The target is a thioredoxin-like protein: MNSLLELNTTIRQKQDVIVMVTQDECAKCEILKSVIPLFEAEGDITKPVYVINLDDKDVDREKAVKLFDIMSTPVLIGYKDGELAKKFEDQVTPKNLMELDLL

The starting nanobody, numbered sequentially rather than by an antibody scheme, is: EVQLVESGGGLVQPGGSLTLSCAASGFSSPGRRMAWYRQAPGKKRELVAGVQRGPGGTYMDSVKGRFTISRDNAKNSVYLQMNSLRAEDTAVYYCAAFSGFRRGKKYWGQGTLVTVSS

Structure prediction before any mutation:
């Protein structure tokens, strides 16, 4: 699991990344997380994916919720050139990962 | 040697249509991921539309409903049907293709200019 600090550093360096925000006891989150390694193996996504679990002891939940404007989980966010380019937050699907990779 | 050849650009009036074509060669397997990007003067290159594994294409919001991407896997080709063109669609359009799994390399065509002007 990557920290918010590591993610912020990557964004400040203007690397293109995908962020997935999750929490514990979230079945949709587990399904979506399980797809990541399959898509990586098939070449369907090539950008780094950072998974931020709001219930992780090393994650400041309140700061993360405010930073990403979280209303529910899972959420997928694509960063391009250090800026938020696209966010999926309702009815998030595996296809959304592939869409963010193309940005 | 991987090669991408774009065609179909030109001058068109607002409200008009153009079809862009991109043929890819030199890949060891059929391209599953191909996309169109565009770059207007003084702006960053941006995704317009793409095809990947699974049904349907991916589109930037400003072109949804106006542009349609399609592909011919037998020819390793992708097409962009552009309808209801607007002045802000003026740009050099680039075809991109992705080769290799896990370490995907992105290959670019030379670009084809689309000018939307009266």

All structures and changes in binding described here are predictions, not measurements.

The first variant changes the binder's T to V at position 58, a CDR2 residue resting against target E99. It ranks lower, so the starting design remains the reference, the design on which each variant is built and against which it is judged. No reliable pose emerges to explain the loss, though the threonine hydroxyl may help in this particular setting.

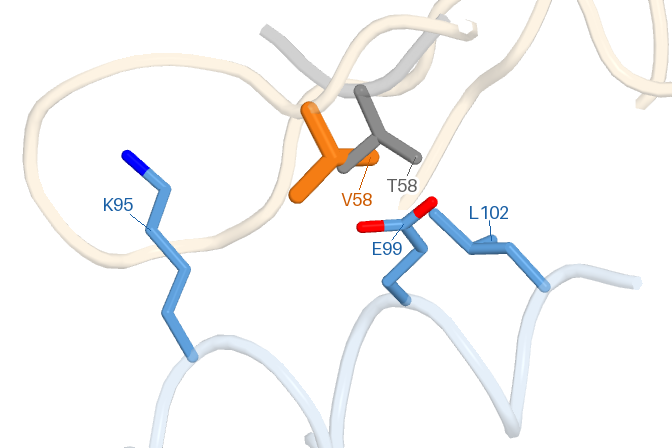
T to V at position 58, with the old side chain gray, the new one orange, and target K95, E99 and L102 blue. In every panel, a dashed line is a polar contact in that particular model; a bond that most other predictions lack is treated as absent in the text.

Next come G to I at position 50, R to N at position 53 and F to V at position 101. G50 grazes target L102, R53 lies against target E42 and forms a salt bridge with D44, and F101 also leans on E42. Predicted binding is weaker. The pose is uncertain, and either crowding or the lost charge could be responsible.

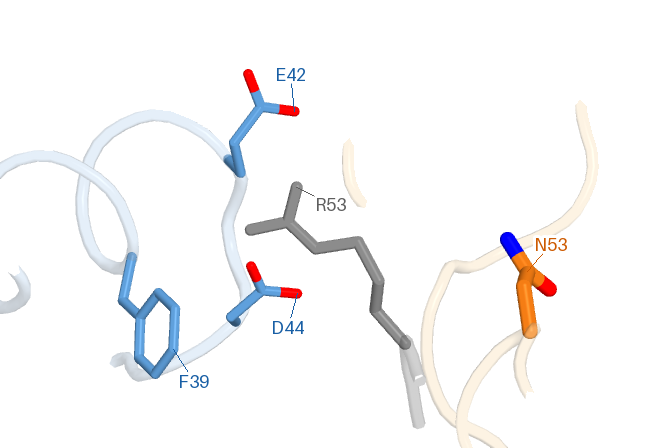
R to N at position 53, laid onto the earlier pose, near target F39, E42 and D44.

Changing only F to Y at position 101 adds a hydroxyl to the CDR3 ring that meets target E42. The variant ranks about level, and the reference stays. Y101 makes no lasting contact, which suggests that the original packing contributes little.

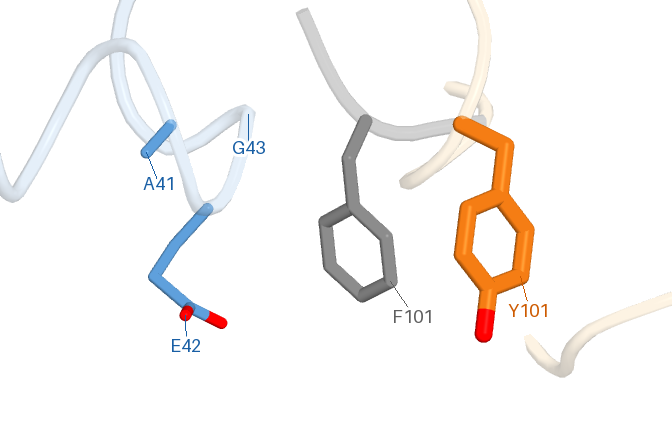
F to Y at position 101, near target A41, E42 and G43.

Another variant combines R to N at position 33, R to H at position 53 and G to Y at position 104. R33 pairs with target D101, touches D44 and hydrogen-bonds to the G43 backbone. R53 pairs with target D44, and G104 brushes target T46. The result is inferior by the score. No dependable pose is found, but removing two positive charges from an acidic surface is a plausible cause.

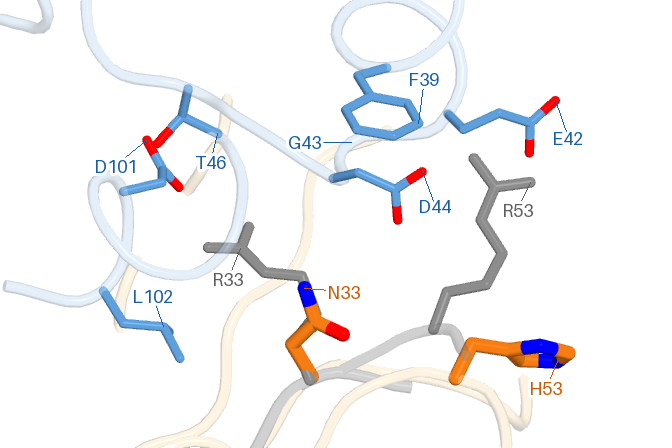
R to N at position 33 and R to H at position 53, laid onto the earlier pose, near target E42, D44 and D101.

Q to N at position 52 shortens a CDR2 side chain that lies against target M98. The substitution is predicted to diminish binding. The complex cannot be modelled with confidence, so it is only a guess that the shorter amide reaches its partners poorly in this arrangement.

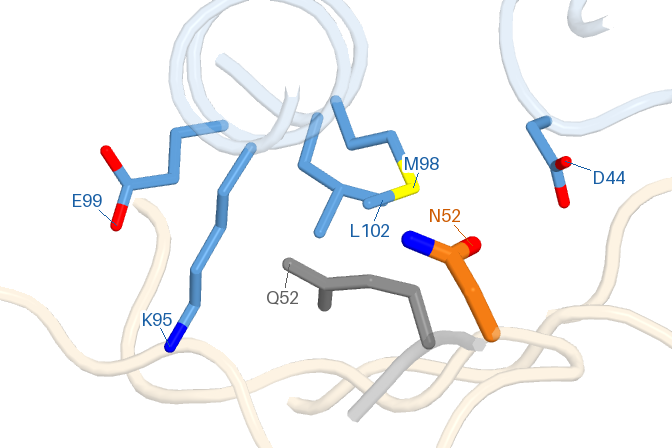
Q to N at position 52, near target D44, M98 and L102.

The next variant carries R to K at position 33, G to M at position 56 and G to S at position 57. R33, in CDR1, engages target G43, D44 and D101, while both CDR2 glycines only skim target K95. It ranks higher and becomes the reference.

K33 keeps the salt bridge to target D101 and lies against D44 and L102. M56 spreads over target F39, P94, K95 and M98, whereas S57 makes only glancing contact. The pose shifts: Q52 now reaches target F39 and D44, R53 moves its salt bridge from target D44 to E42, and R32 loses its own bridge to E42. Covering a largely hydrophobic patch with methionine is a likely benefit, although the three substitutions cannot be separated.

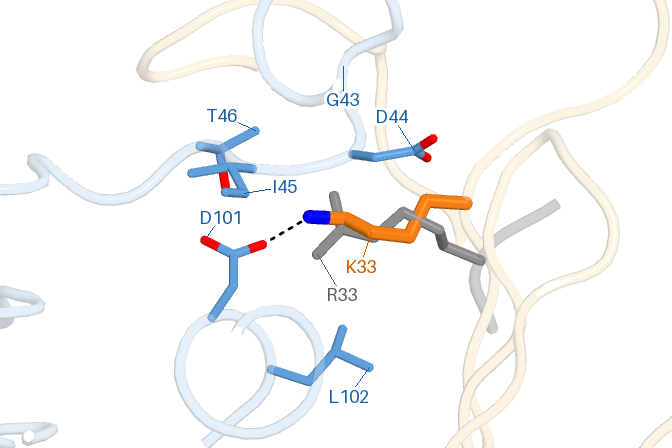
R to K at position 33, near target D44, D101 and L102.

On this reference, K to I at position 33, Q to G at position 52 and T to V at position 58 are made together. K33 pairs with target D101, Q52 touches target F39, D44 and M98, and T58 meets target M98 and E99. The variant is predicted to bind far more weakly. It has no trustworthy pose, and losing both a salt bridge and central packing may be too much.

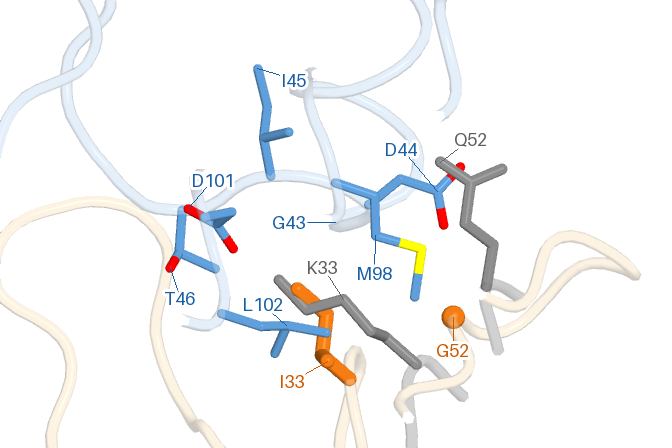
K to I at position 33 and Q to G at position 52, near target D44, M98 and D101.

G to K at position 100 puts a long, positive side chain where CDR3 just reaches target G43. Predicted binding is essentially unchanged, and the substitution is not kept. K100 only grazes target E42, G43 and T46, so a nearby charge seems to offer little without a salt bridge.

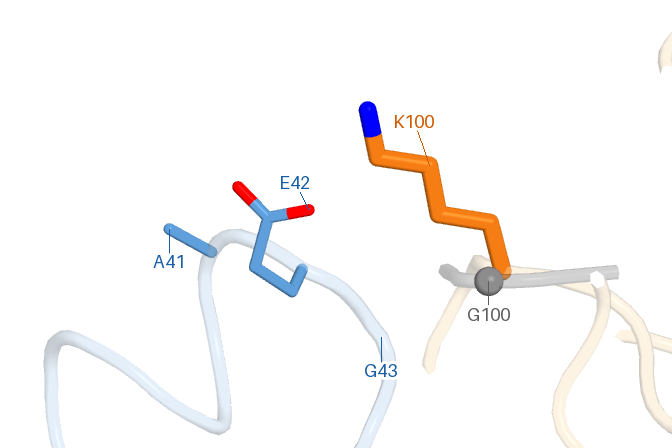
G to K at position 100, near target A41, E42 and G43.

A to V at position 35 enlarges a small residue sitting against target L102. This variant ranks far lower. No convincing pose is available, but the size of the loss suggests that the target leucine leaves no room for a branched neighbour here.

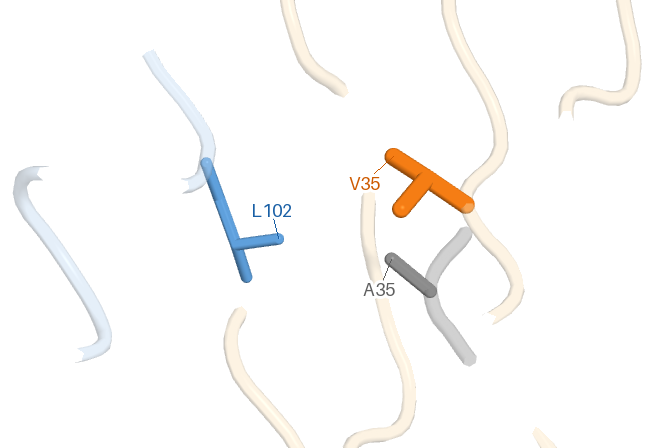
A to V at position 35, beside target L102.

Q to N at position 52 now returns, in a reference whose glutamine touches target F39, D44 and M98. It is predicted to bind far more tightly and becomes the new reference.

N52 hydrogen-bonds to target D44 and sits against it. K33 gains a hydrogen bond to the target's G43 backbone and contact with M98, and binder L47 reaches target L103. Some contacts go, including the salt bridge from binder R102 to target E40. The shorter amide probably suits the shifted pose, placing its polar end beside D44. The same substitution ranks lower on the starting design, so its value depends on its surroundings.

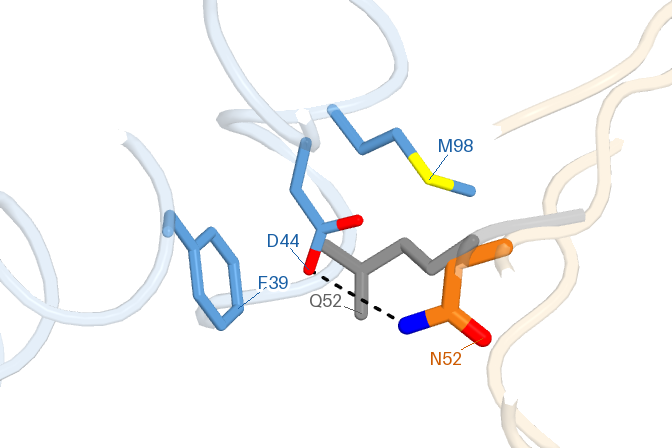
Q to N at position 52, near target F39, D44 and M98.

The following variant has R to I at position 53, T to S at position 58 and G to D at position 104. R53 pairs with target E42, T58 both touches and hydrogen-bonds to target E99, and G104 skims target T46. It is far inferior by the score. S58 keeps the hydrogen bond without the packing, and neither I53 nor D104 holds a contact. Losing a salt bridge while adding negative charge near an acidic surface may explain the drop.

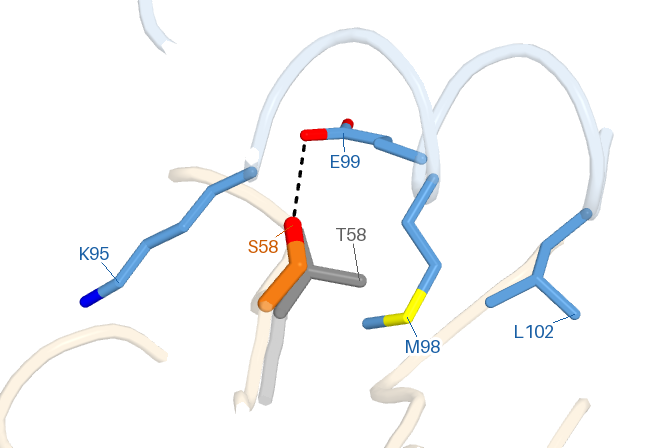
T to S at position 58, near target K95, M98 and E99.

R to Y at position 32 is then joined by S to D at position 57 and K to R at position 106. R32 hydrogen-bonds to the target's A41 backbone and touches E42, S57 brushes target K95 and M98, and K106 brushes target L102. The ranking hardly moves, and the reference stands. D57 forms a salt bridge with target K95, and R106 hydrogen-bonds to the backbone of target L102 and L103, but Y32 has no stable contact. Gains and losses may cancel.

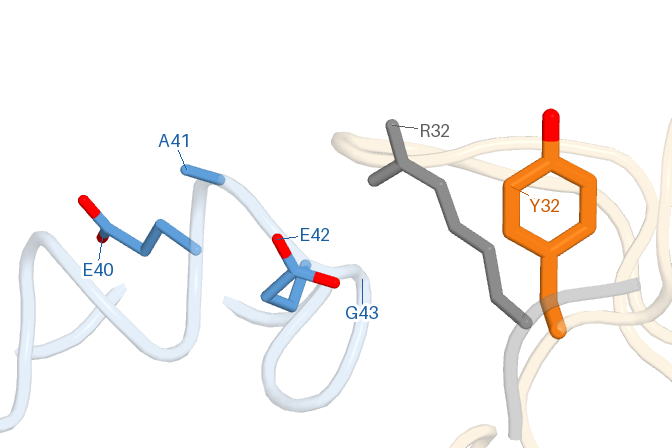
R to Y at position 32, near target A41 and E42.

Next are G to E at position 54, T to V at position 58 and F to Y at position 98. G54 has no regular partner, T58 hydrogen-bonds to target E99, and F98 rests on target L102. Together they are predicted to boost binding, and all three enter the reference.

V58 gives up the hydrogen bond but lies across target K95, M98 and E99, and Y98 reaches target T46 as well as L102. E54 makes no lasting contact. Elsewhere, R32 regains its salt bridge to target E42 and binder M60 meets target L103, while K33 loses its bond to target G43. Broader packing is the likely gain. Because V58 alone ranks lower on the starting design, it may need this setting, or its companions may supply the benefit.

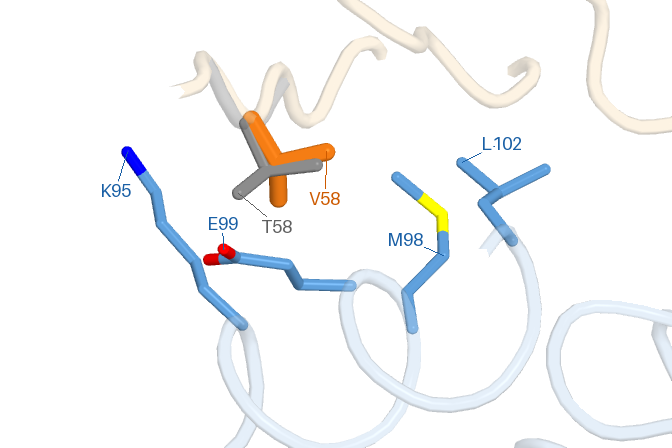
T to V at position 58, near target K95, M98, E99 and L102.

R to H at position 102 alters a CDR3 residue with no persistent target contact in this reference. The variant is equivalent by the score and is not adopted. H102 is equally unengaged, which probably explains the tolerance.

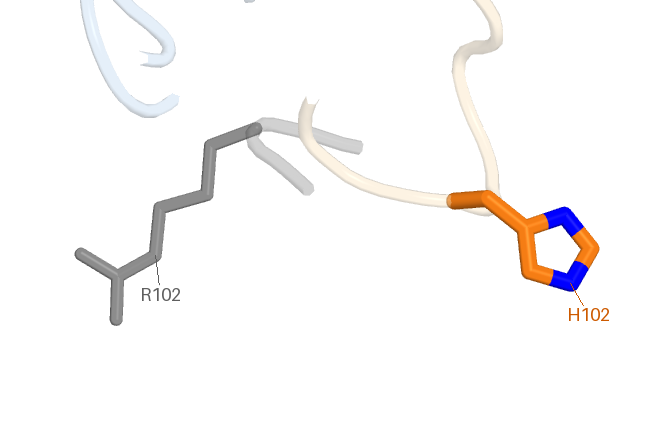
R to H at position 102, with the old binder laid onto the new pose and no target residue close enough to draw.

S to A at position 57 removes a hydroxyl from a residue that grazes target K95. Predicted binding stays about the same, and serine is retained. Alanine makes the same faint contact, so the hydroxyl appears dispensable.

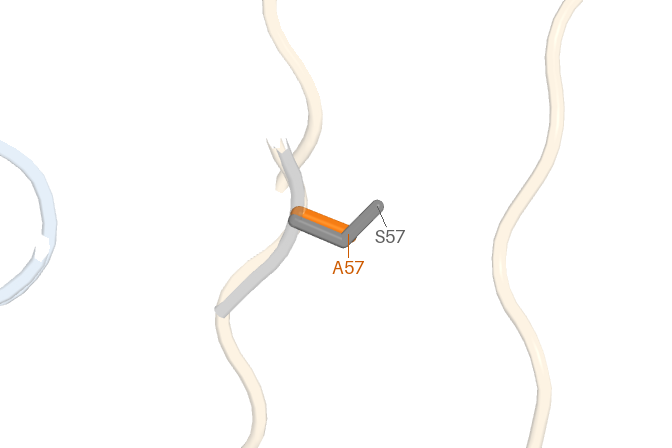
S to A at position 57, with no target residue close enough to draw.

Another variant brings R to W at position 32, N to S at position 52 and Y to F at position 59. R32 holds target E42 through a salt bridge, a backbone hydrogen bond and packing. N52 bonds to target D44 and touches M98, and Y59 skims target E99. The combination ranks lower. W32 still leans on E42, S52 on M98, and F59 remains peripheral, so the lost polar bonds to the target's acidic loop are the likeliest cause.

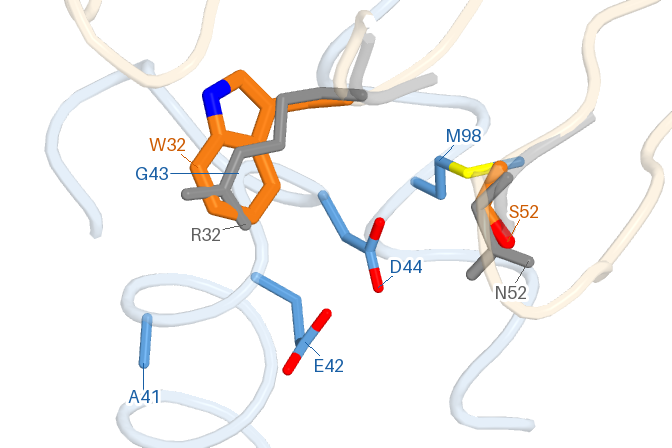
N to S at position 52 and R to W at position 32, near target E42, D44 and M98.

V to F at position 51, R to K at position 53 and M to D at position 56 all fall in CDR2. V51 brushes target M98, R53 pairs with target E42, and M56 covers target F39, K95 and M98. They are predicted to diminish binding sharply. No reliable pose results. A carboxylate would be costly to bury on that hydrophobic patch, though the other substitutions may contribute.

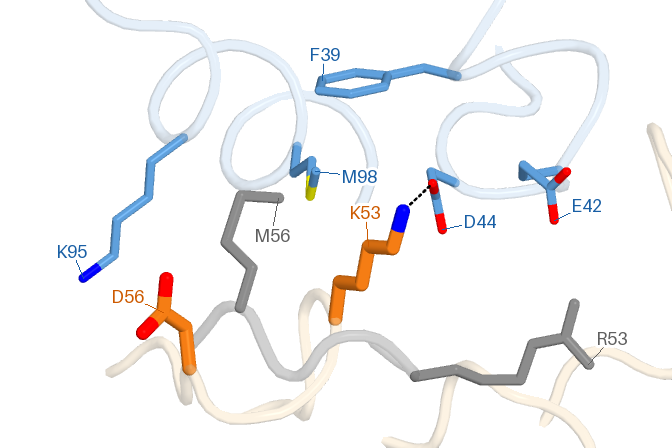
M to D at position 56 and R to K at position 53, near target F39, E42, K95 and M98.

R to Y is next made at each of positions 32, 53 and 102. R32 and R53 form salt bridges with target E42, while R102 has no steady partner. The variant is inferior by the score. Y32 still touches E42, the other tyrosines hold no contact, and A35 loses its packing against target L102. Aromatic rings seem a poor replacement for both salt bridges at once.

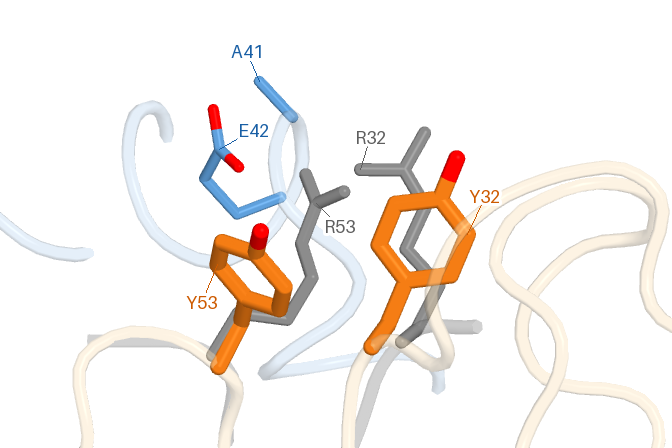
R to Y at positions 32 and 53, near target A41 and E42.

R to K at position 32 is combined with G to M at position 50 and M to L at position 56. R32 grips target E42, G50 lies just within reach of target M98 and L102, and M56 covers target F39, K95 and M98. The variant is predicted to bind far more weakly. Its pose is unresolved; crowding at position 50 is plausible, but no substitution can be singled out.

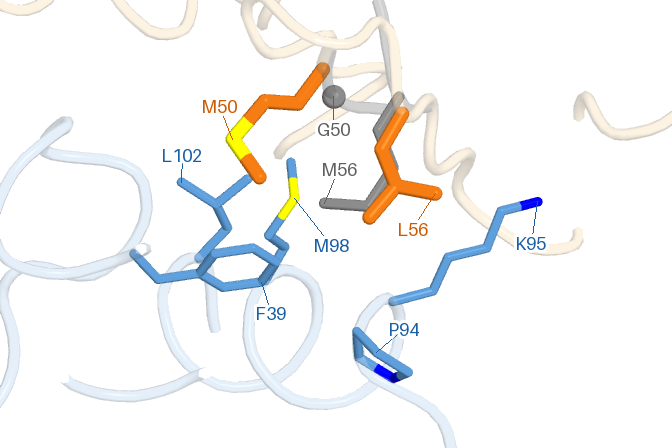
M to L at position 56 and G to M at position 50, near target F39, M98 and L102.

The best design is therefore the standing reference, carrying K33, N52, E54, M56, S57, V58 and Y98. It ranks far higher than the start, and its interface is modelled with confidence: EVQLVESGGGLVQPGGSLTLSCAASGFSSPGRKMAWYRQAPGKKRELVAGVNREPMSVYMDSVKGRFTISRDNAKNSVYLQMNSLRAEDTAVYYCAAYSGFRRGKKYWGQGTLVTVSS

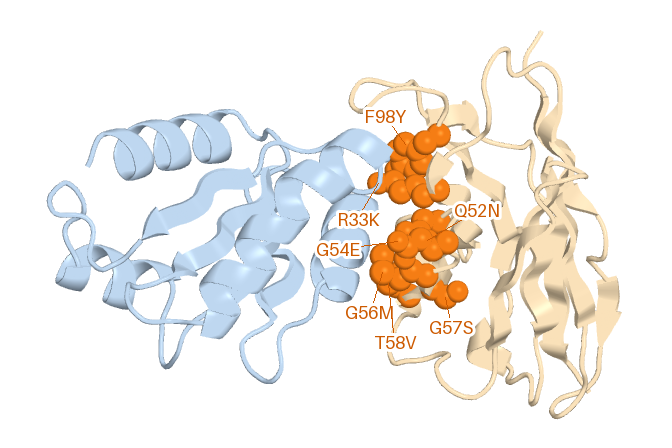
The final complex, with the target pale blue, the binder pale orange, and side chains that differ from the start as orange spheres.

Against this target, the predictions favor positive and polar partners for the acidic residues: binder R32 and R53 for target E42, K33 for target D101, and, in the shifted pose, the short amide of N52 for target D44. Every variant that replaces R53 ranks lower, although none changes it alone. The predictions also favor nonpolar cover for target F39 and the helix bearing K95, M98 and E99, supplied by binder M56 and V58. Target L102 and L103 are enclosed by the binder's small A35, hydrophobic L47 and M60, and aromatic Y98, with Y37 hydrogen-bonding to the target backbone.

The predictions argue against extra bulk at binder position 35 and, less certainly, against bulk at 50, an acid at 56, or stripping positive charge from the interface. The substitutions tried singly at binder positions 57, 100, 101 and 102 make little predicted difference. Once the pose shifts, a previously unfavorable substitution can be worth testing again.